The surface this antibody Fv covers is mostly helical, with glutamates, a lysine and an arginine set among small, uncharged side chains. It belongs to a DUF4286 domain-containing protein from Bacteroidales.

Target sequence: MIIFNTTYHADNARKDEFIGWLKESYIPTVLEHGLLQEPQLTRIFADNEEEGTSLSLQFKSPDTQALERWHEECGEALLAEMQKRFGDQVLGFSTLLEVIDL

Starting design: VH: QVQLVQSGAEVKKPGASVKVSCKASGYTLKTGTINWVRQAPGQGLEWMGEIFIINNITYYDEKFQGRVTMTRDTSISTAYMELSRLRSDDTAVYYCAREIYRSNQRTEYWGQGTTVTVSS VL: DIQMTQSPSFLSASVGDRVTITCRASQSISNWLAWYQQKPEKAPKRLIYKASTLQSGVPSRFSGSGSGTEFTLTISSLQPEDFATYYCQQDNKYPLTFGQGTKLEIK

A model of the two together, with the target as the first chain:
């Protein structure tokens, strides 16, 4: 079980629009595609909030092969849309997390 | 072999509408984007808008907002651009272009163009 | 909207010449710039995307460079088939915009 996490940093002037787009378009599109599930969107507390707002968006993937297939079939188009809509006012960095059972 | 085939030339009167089709063959139209670009006689390239295949979301240049509609039908691998309330300065060749991502590279395919002539 | 300004608008050169075409954006577009070649009565063909990434199947004599607001397309040794009109395009921000074009003719 893999968690696909993306940390976003959004200009404060655009953060509400970005969150709205994630909720109304990005997340529903990912869920409809079906390879990634169980979204969680969180705000990250940071010392430099006057410069922007940091968010974490997470999905669960069964494995890395499913994530690669999602990227080709869905994710690349969504990243291109995000870039053209928000430009450098939203920056993202993705990390893969392995779920360790407790 | 990917190919985009557009509908044939059209002659229209001012005030009419035109709908140009763009059919993909050799590859299923399920992902990526379709861009529509036009070129008036002797002029440069002009971006009109983009449709995202996966979610049917569109973005238009504001000069066409309210007159242009871009759609797609994934069951027949075909995208459409409709321009209404035509004017003589809409006379142009209209192109569709598709971007896909494969093997970590971006590949772009263009249709052959559709000539639309708007005259009295 | 981001304005794209190409220079020169017209260029006359000989086979074997090194040719440089420039494109300037009215605001930063990072590296989100493409170069297109268009021959008469043909659809455009993308040569380069992301400022410097050569499209598969494009000859290595074509190269792109730049970031931010200033970009160049270079043809290191001009061939007869390279006489065409060249356009830059930004895809950093909607609406997508093209430069006005550079017509490259044989001297």
């Amino acid at each position: 079980m893999i968690i696909f996490n993306t940390t976003y940093h959004a200009d404060n002037a655009r953060k509400d629009e970005f969150i709205g787009w994630l909720k109304e378009s990005y997340i529903p599109t990912v869920l409809e595609h079906g390879l990634l599930q169980e979204p969680q969107l969180t705000r990250i507390f940071a010392d430099n909030e006057e410069e922007g707002t940091s968010l974490s968006l997470q999905f669960k993937s069964p494995d890395t092969q499913a994530l690669e297939r999602w990227h080709e079939e869905c994710g690349e188009a969504l990243l291109a849309e995000m870039q053209k809509r928000f430009g450098d006012q939203v920056l993202g960095f993705s990390t893969l997390l392995e779920v360790i059972d407790l | 072999q990917v190919q985009l085939v557009q509908s044939g030339a059209e002659v229209k009167k001012p005030g009419a509408s035109v709908k140009v089709s763009c059919k993909a063959s050799g590859y299923t139209l399920k992902t990526g984007t379709i861009n529509w670009v036009r070129q008036a006689p002797g002029q440069g390239l002009e971006w009109m808008g983009e449709i995202f295949i996966i979610n049917n979301i569109t973005y238009y240049d504001e000069k066409f907002q309210g007159r242009v509609t871009m759609t797609r039908d994934t069951s027949i691998s075909t995208a459409y651009m409709e321009l209404s309330r035509l004017r003589s300065d809409d006379t142009a060749v209209y192109y569709c272009a598709r971007e896909i991502y494969r093997s970590n590279q971006r590949t772009e395919y263009w249709g052959q163009g559709t000539t639309v002539t708007v005259s009295s | 909207d981001i304005q794209m300004t190409q220079s020169p608008s017209f260029l006359s050169a000989s086979v074997g010449d090194r040719v440089t075409i420039t494109c300037r954006a009215s605001q930063s577009i990072s590296n989100w710039l493409a170069w297109y070649q268009q021959k008469p009565e043909k659809a455009p063909k993308r040569l380069i995307y992301k400022a410097s990434t050569l499209q598969s199947g494009v000859p290595s004599r074509f190269s792109g460079s730049g970031s931010g607001t200033e970009f160049t397309l270079t043809i290191s040794s001009l061939q007869p088939e390279d006489f065409a009109t060249y356009y830059c395009q930004q895809d950093n921000k909607y609406p997508l915009t093209f430069g006005q074009g550079t017509k490259l003719e044989i001297k």

Every interface here was predicted, and every change in binding was computed from those structures, not measured. Numbering runs sequentially along each chain. Binder residues carry the prefix VH or VL, and the rest are the target's.

At the start, VH lay across Thr29 and the stretch from Glu73 to Arg85, with VH Glu50 forming a salt bridge to Lys84, while VL met Gln83 and Lys84. Each mutant was built on the best design so far, the reference, and compared with it.

## VH 52 and 55

The first mutant combined VH Phe52Leu and VH Asn55Val. The phenylalanine had rested on Ala77 and Glu81, the asparagine on Thr29. Bearing these substitutions, the binder was predicted to bind far less strongly. It could no longer be placed reliably, so neither edit could be singled out.

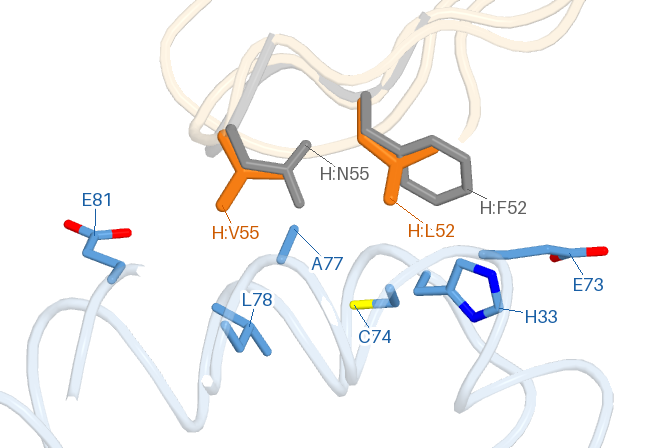
VH Phe52Leu and VH Asn55Val near Ala77, Leu78 and Glu81, with the old binder laid onto the new pose, old side chains gray, new ones orange and target residues blue. These views use one predicted model apiece and draw its polar contacts as dashes; the text goes by what most predictions agree on, which may be fewer bonds.

## VL 32

VL Trp32Ser removed a large ring that lay against Gln83. Following this edit, the binder was expected to bind about as strongly as before, and the reference stayed. Serine made no lasting contact, while VH Tyr101 settled against Ala80. The ring was perhaps dispensable, or its loss was offset.

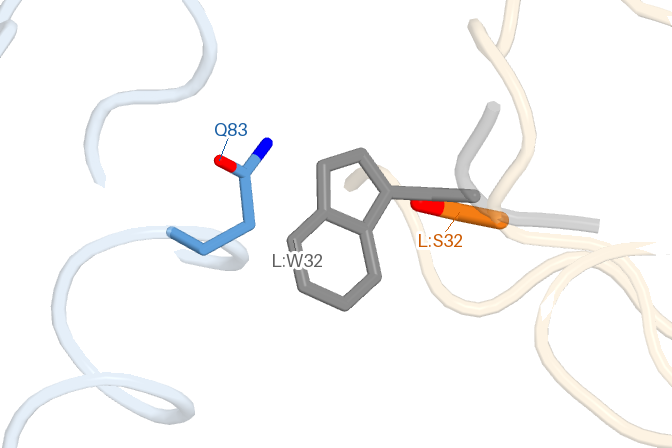
VL Trp32Ser beside Gln83.

## VL 94

VL Tyr94Gln replaced a tyrosine that leaned on Lys84 and shared a backbone hydrogen bond with it. In the model, this variant looked like a far worse binder than the reference. No trustworthy pose emerged, hinting that the ring helped seat the binder.

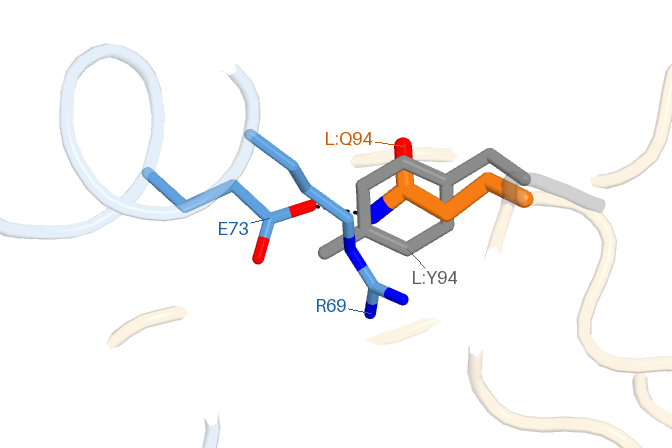
VL Tyr94Gln with Arg69 and Glu73, the old binder overlaid on the new pose.

## VL 93

VL Lys93Leu changed a lysine that only grazed Lys84. Under this edit, predicted affinity went up sharply, and the mutant became the reference. Leucine brushed the run from Gln83 to Gly87, and the VH Ser103 backbone gained a hydrogen bond to Glu72. Removing a positive charge near Lys84 and Arg85 may have eased repulsion while supplying a useful nonpolar surface.

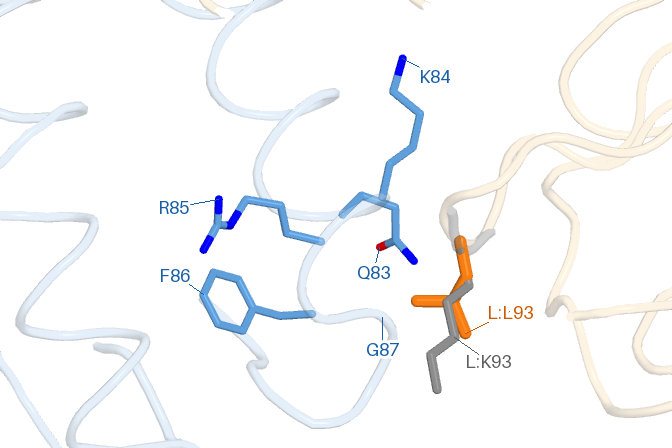
VL Lys93Leu alongside Gln83 through Gly87.

## VH 54 and 102

Next came VH Ile54Thr with VH Arg102Leu. The isoleucine had nestled against Thr29, His33 and Cys74, and the arginine against Glu72. With both substitutions, the binder was modelled as binding far less strongly. Threonine kept only Thr29, leucine hardly reached Glu72, and VH Asn55 switched its hydrogen bond from Thr29 to Glu81. Reduced packing or the lost charge near Glu72 could have been responsible.

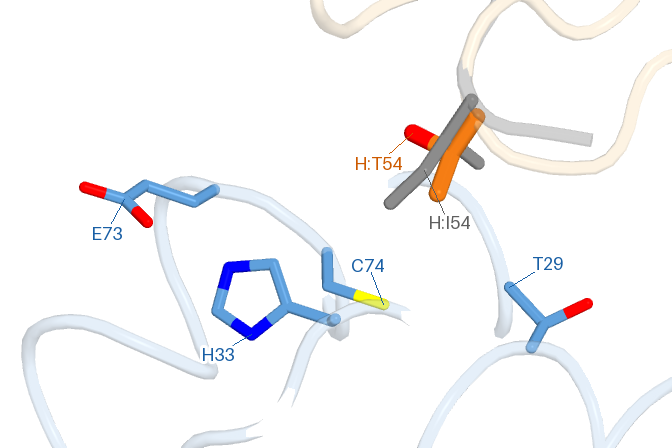
VH Ile54Thr with Thr29, His33, Glu73 and Cys74.

## VH 59 and VL 91

VH Tyr59Gly was paired with VL Asp91Pro. The tyrosine had both packed against and hydrogen-bonded to Glu81 and Arg85, while the aspartate skimmed Gln83 and Lys84. Following these edits, computed binding was much weaker. Glycine scarcely met Arg85, proline grazed Lys84, and Gln83 lost its packing with VL Trp32 and its bond to the VL Asn92 backbone. The missing ring and a proline-constrained loop were both plausible causes.

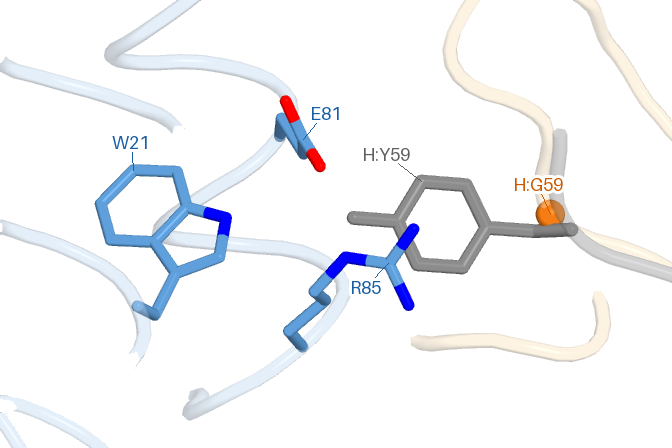
VH Tyr59Gly with Trp21, Glu81 and Arg85.

## VH 55 and 102, VL 32

This mutant carried VH Asn55Pro, VH Arg102Ser and VL Trp32Lys. The old residues had touched Thr29, Glu72 and Gln83 respectively, the asparagine also making a hydrogen bond. The variant looked, by prediction, like a much poorer binder. Proline and lysine kept their neighbours, but the Thr29 hydrogen bond went, serine left Glu72, VH Ile54 left Cys74, and VH Tyr59 released Glu81. Proline may have reshaped CDR-H2, though it was never tested alone.

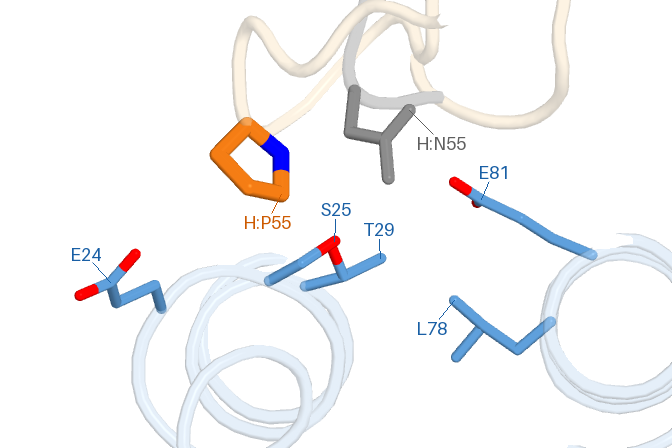
VH Asn55Pro with Ser25, Thr29 and Glu81.

## VL 94 again

VL Tyr94Glu put an acid in place of the ring, which now lay against both Lys84 and Arg85. Under this edit, modelled affinity fell steeply. Yet glutamate kept the Lys84 contacts and formed a salt bridge with Arg85, and VH Glu99 gained one with Lys84. Meanwhile, VH lost packing on His33, Glu73 and Ala77. The new charge pairs apparently could not replace the fit that the ring supported.

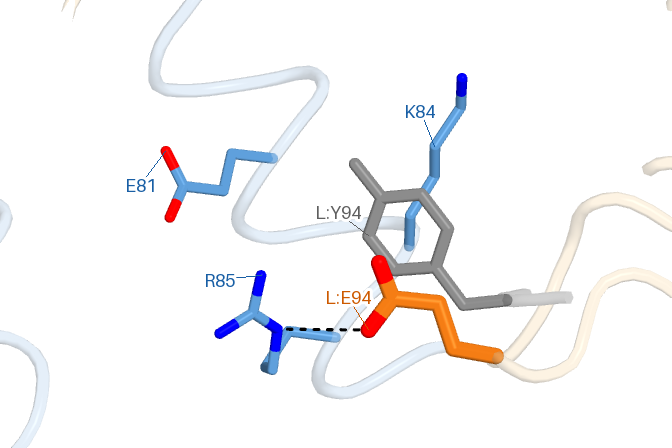
VL Tyr94Glu with Glu81, Lys84 and Arg85.

## VH 59

VH Tyr59Arg replaced the tyrosine spanning Glu81 and Arg85. Bearing this substitution, the binder was expected to bind far less strongly. Arginine lost the tyrosine's packing and hydrogen bonds and sat close to Arg85, where like charges probably repelled.

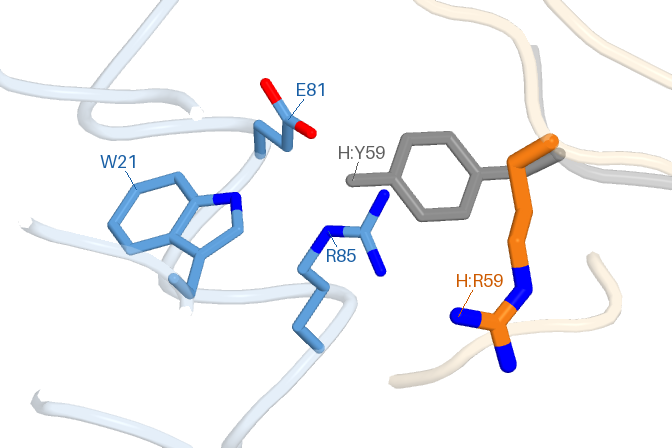
VH Tyr59Arg with Trp21, Glu81 and Arg85.

## VH 108 and VL 91

VH Glu108Asn came with VL Asp91Glu. The first position had no stable contact, and the second lightly touched Gln83 and Lys84. Following these edits, the binder was predicted to bind more strongly and became the reference. Neither position changed its contacts, but hydrogen bonds appeared from VH Thr31 to the Glu73 backbone, replacing packing, from VH Tyr101 to Lys84, and from VH Ser103 to Glu72. The benefit was presumably indirect.

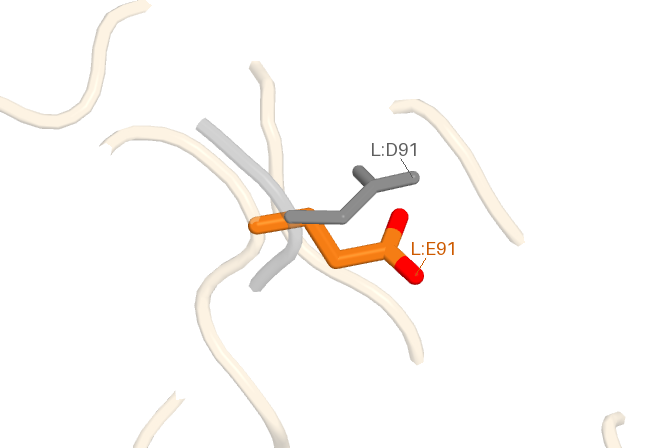
VL Asp91Glu, with no target residue near enough to draw.

## VH 33 and 105, VL 91

VH Thr33Ser and VH Gln105Tyr changed residues without steady contacts, while VL Glu91Asp restored aspartate at the fringe of Gln83 and Lys84. In the model, this variant looked like a better binder, and it became the reference. Neither VH position engaged the target, aspartate grazed Lys84, and VH Asn55 lost its hydrogen bond to Thr29. These contacts did not explain the gain.

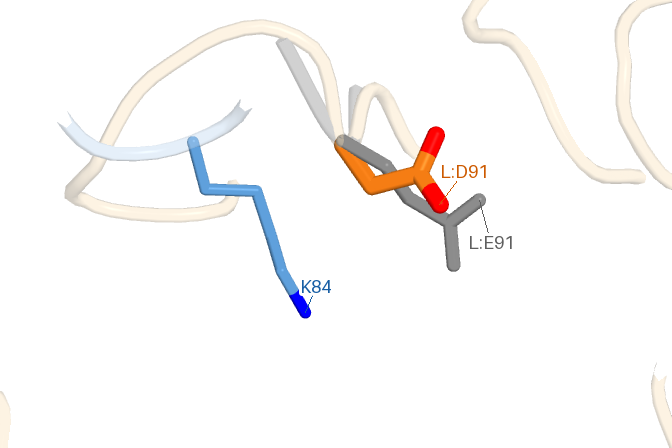
VL Glu91Asp near Lys84.

## VH 59, 102 and 103

VH Tyr59Trp, VH Arg102His and VH Ser103Arg arrived together. The tyrosine had contacted Glu81 and Arg85, while the arginine's salt bridge and the serine's hydrogen bonds held Glu72. Under these edits, predicted affinity held roughly steady, and the reference stayed. Tryptophan kept only Arg85, histidine hydrogen-bonded to Glu72, and the new arginine reached His71 and formed a salt bridge with Glu76. Gains and losses may have cancelled.

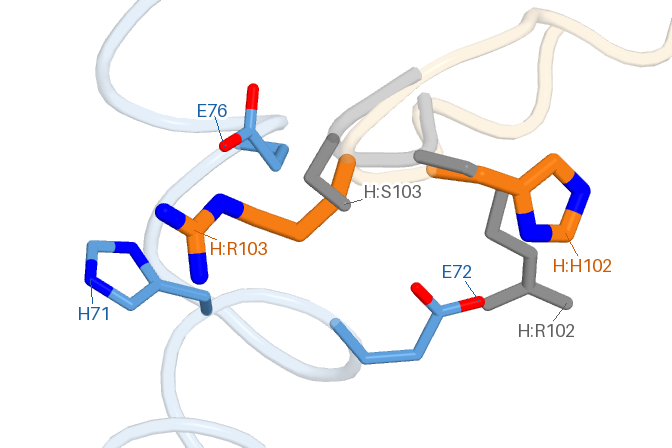
VH Arg102His and VH Ser103Arg with His71, Glu72 and Glu76.

## VH 52 and VL 94

VH Phe52Lys and VL Tyr94Asp swapped rings for charges, one over Ala77 and Glu81, the other over Lys84 and Arg85. Carrying both, the binder was computed to bind far less strongly. Its pose was uncertain, which suggested that complementary charges were poor substitutes for aromatic packing, without showing which edit mattered more.

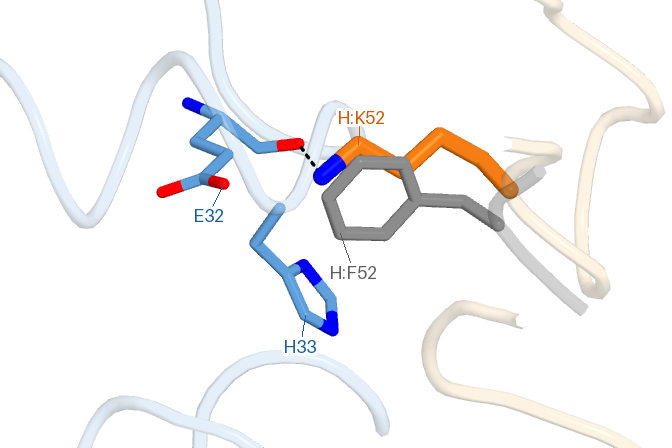
VH Phe52Lys with Glu32 and His33, the old binder overlaid on the new pose.

## VL 94 revisited

VL Tyr94Phe removed just the hydroxyl from the ring against Lys84 and Arg85. Following this edit, predicted binding was about as strong as before, and the reference kept tyrosine. Phenylalanine preserved the packing and backbone hydrogen bond, implying that the ring mattered more than its hydroxyl.

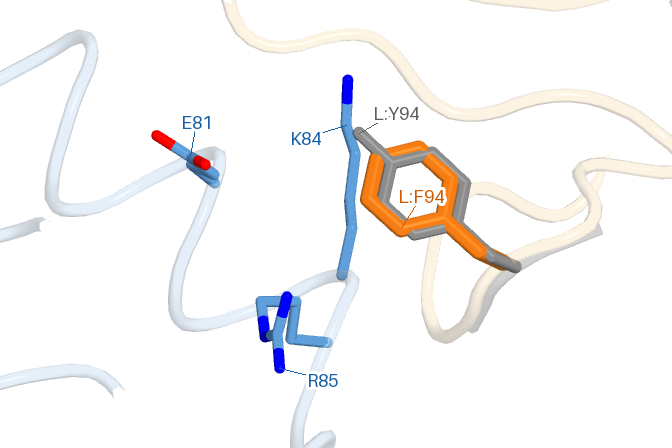
VL Tyr94Phe with Glu81, Lys84 and Arg85.

## VH 59 and VL 93

VH Tyr59Trp returned, now with VL Leu93Ile. The tyrosine had held Glu81 and Arg85, and the leucine had by then settled onto Phe86 and Gly87. As modelled, this variant looked like a worse binder than the reference. Tryptophan again lost Glu81 and isoleucine made only glancing contacts, although VH Phe52 gained Ala80. Either the lost hydrogen bond or isoleucine's different branching could have been costly.

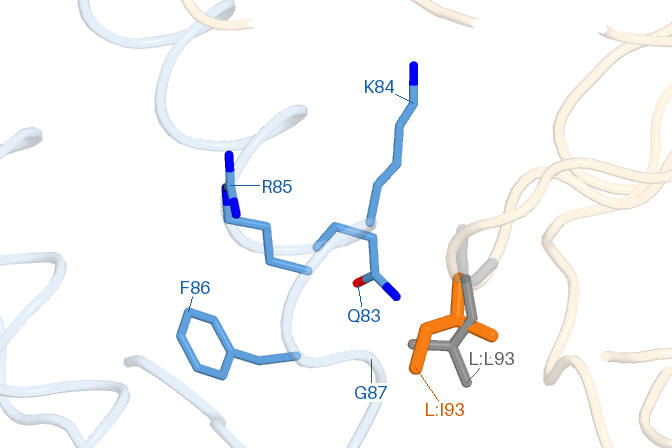
VL Leu93Ile alongside Gln83 through Gly87.

## VL 92

VL Asn92Glu altered a residue that hydrogen-bonded to Gln83 through both backbone and side chain. Under this edit, computed affinity barely moved, and the reference stayed. Glutamate kept the backbone bond and reached the backbone of Asp88, whose nearby negative charge may have offset any benefit.

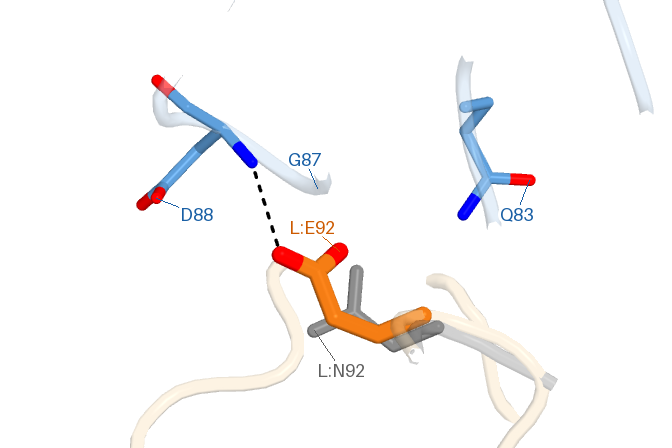
VL Asn92Glu with Gln83, Gly87 and Asp88.

## What the target wanted

The best design carried VH Thr33Ser, VH Gln105Tyr, VH Glu108Asn and VL Lys93Leu. Its interface was modelled with confidence, and it was predicted to bind far more strongly than the start.

Final design: VH: QVQLVQSGAEVKKPGASVKVSCKASGYTLKTGSINWVRQAPGQGLEWMGEIFIINNITYYDEKFQGRVTMTRDTSISTAYMELSRLRSDDTAVYYCAREIYRSNYRTNYWGQGTTVTVSS VL: DIQMTQSPSFLSASVGDRVTITCRASQSISNWLAWYQQKPEKAPKRLIYKASTLQSGVPSRFSGSGSGTEFTLTISSLQPEDFATYYCQQDNLYPLTFGQGTKLEIK

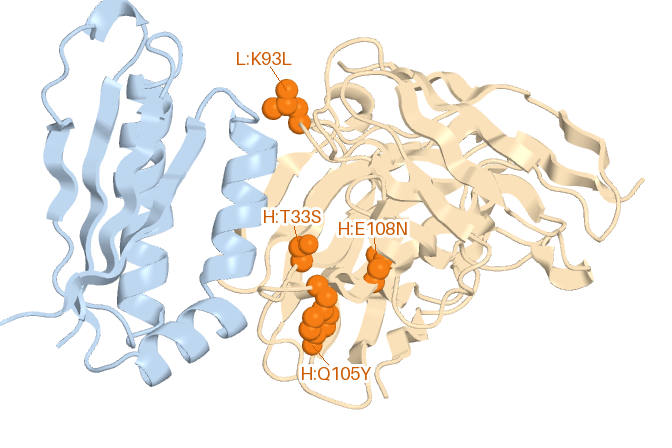
The final complex, target pale blue and binder pale orange, with side chains that differ from the start as orange spheres.

The predictions favored aromatic rings against the helix's long, charged side chains: tyrosine at VH 59 on Glu81 and Arg85, tyrosine or phenylalanine at VL 94 on Lys84 and Arg85, and probably phenylalanine at VH 52 on Ala77 and Glu81, though that position never changed alone. At VL 93 they clearly preferred leucine, resting on Phe86 and Gly87, to lysine.

Around this core, VH Glu50, VH Tyr101 and VL Leu96 surrounded Lys84, VH Ile54 and VH Asn55 covered Thr29, and VH Arg102 and VH Ser103 held Glu72. The Gln83 edge was more forgiving, accepting serine at VL 32 or glutamate at VL 92.

The predictions disfavored positive charge beside Arg85 and, less certainly, prolines at VH 55 or VL 91. Above all, they argued against trading a central ring for a small, polar or charged side chain, even one that offered a salt bridge.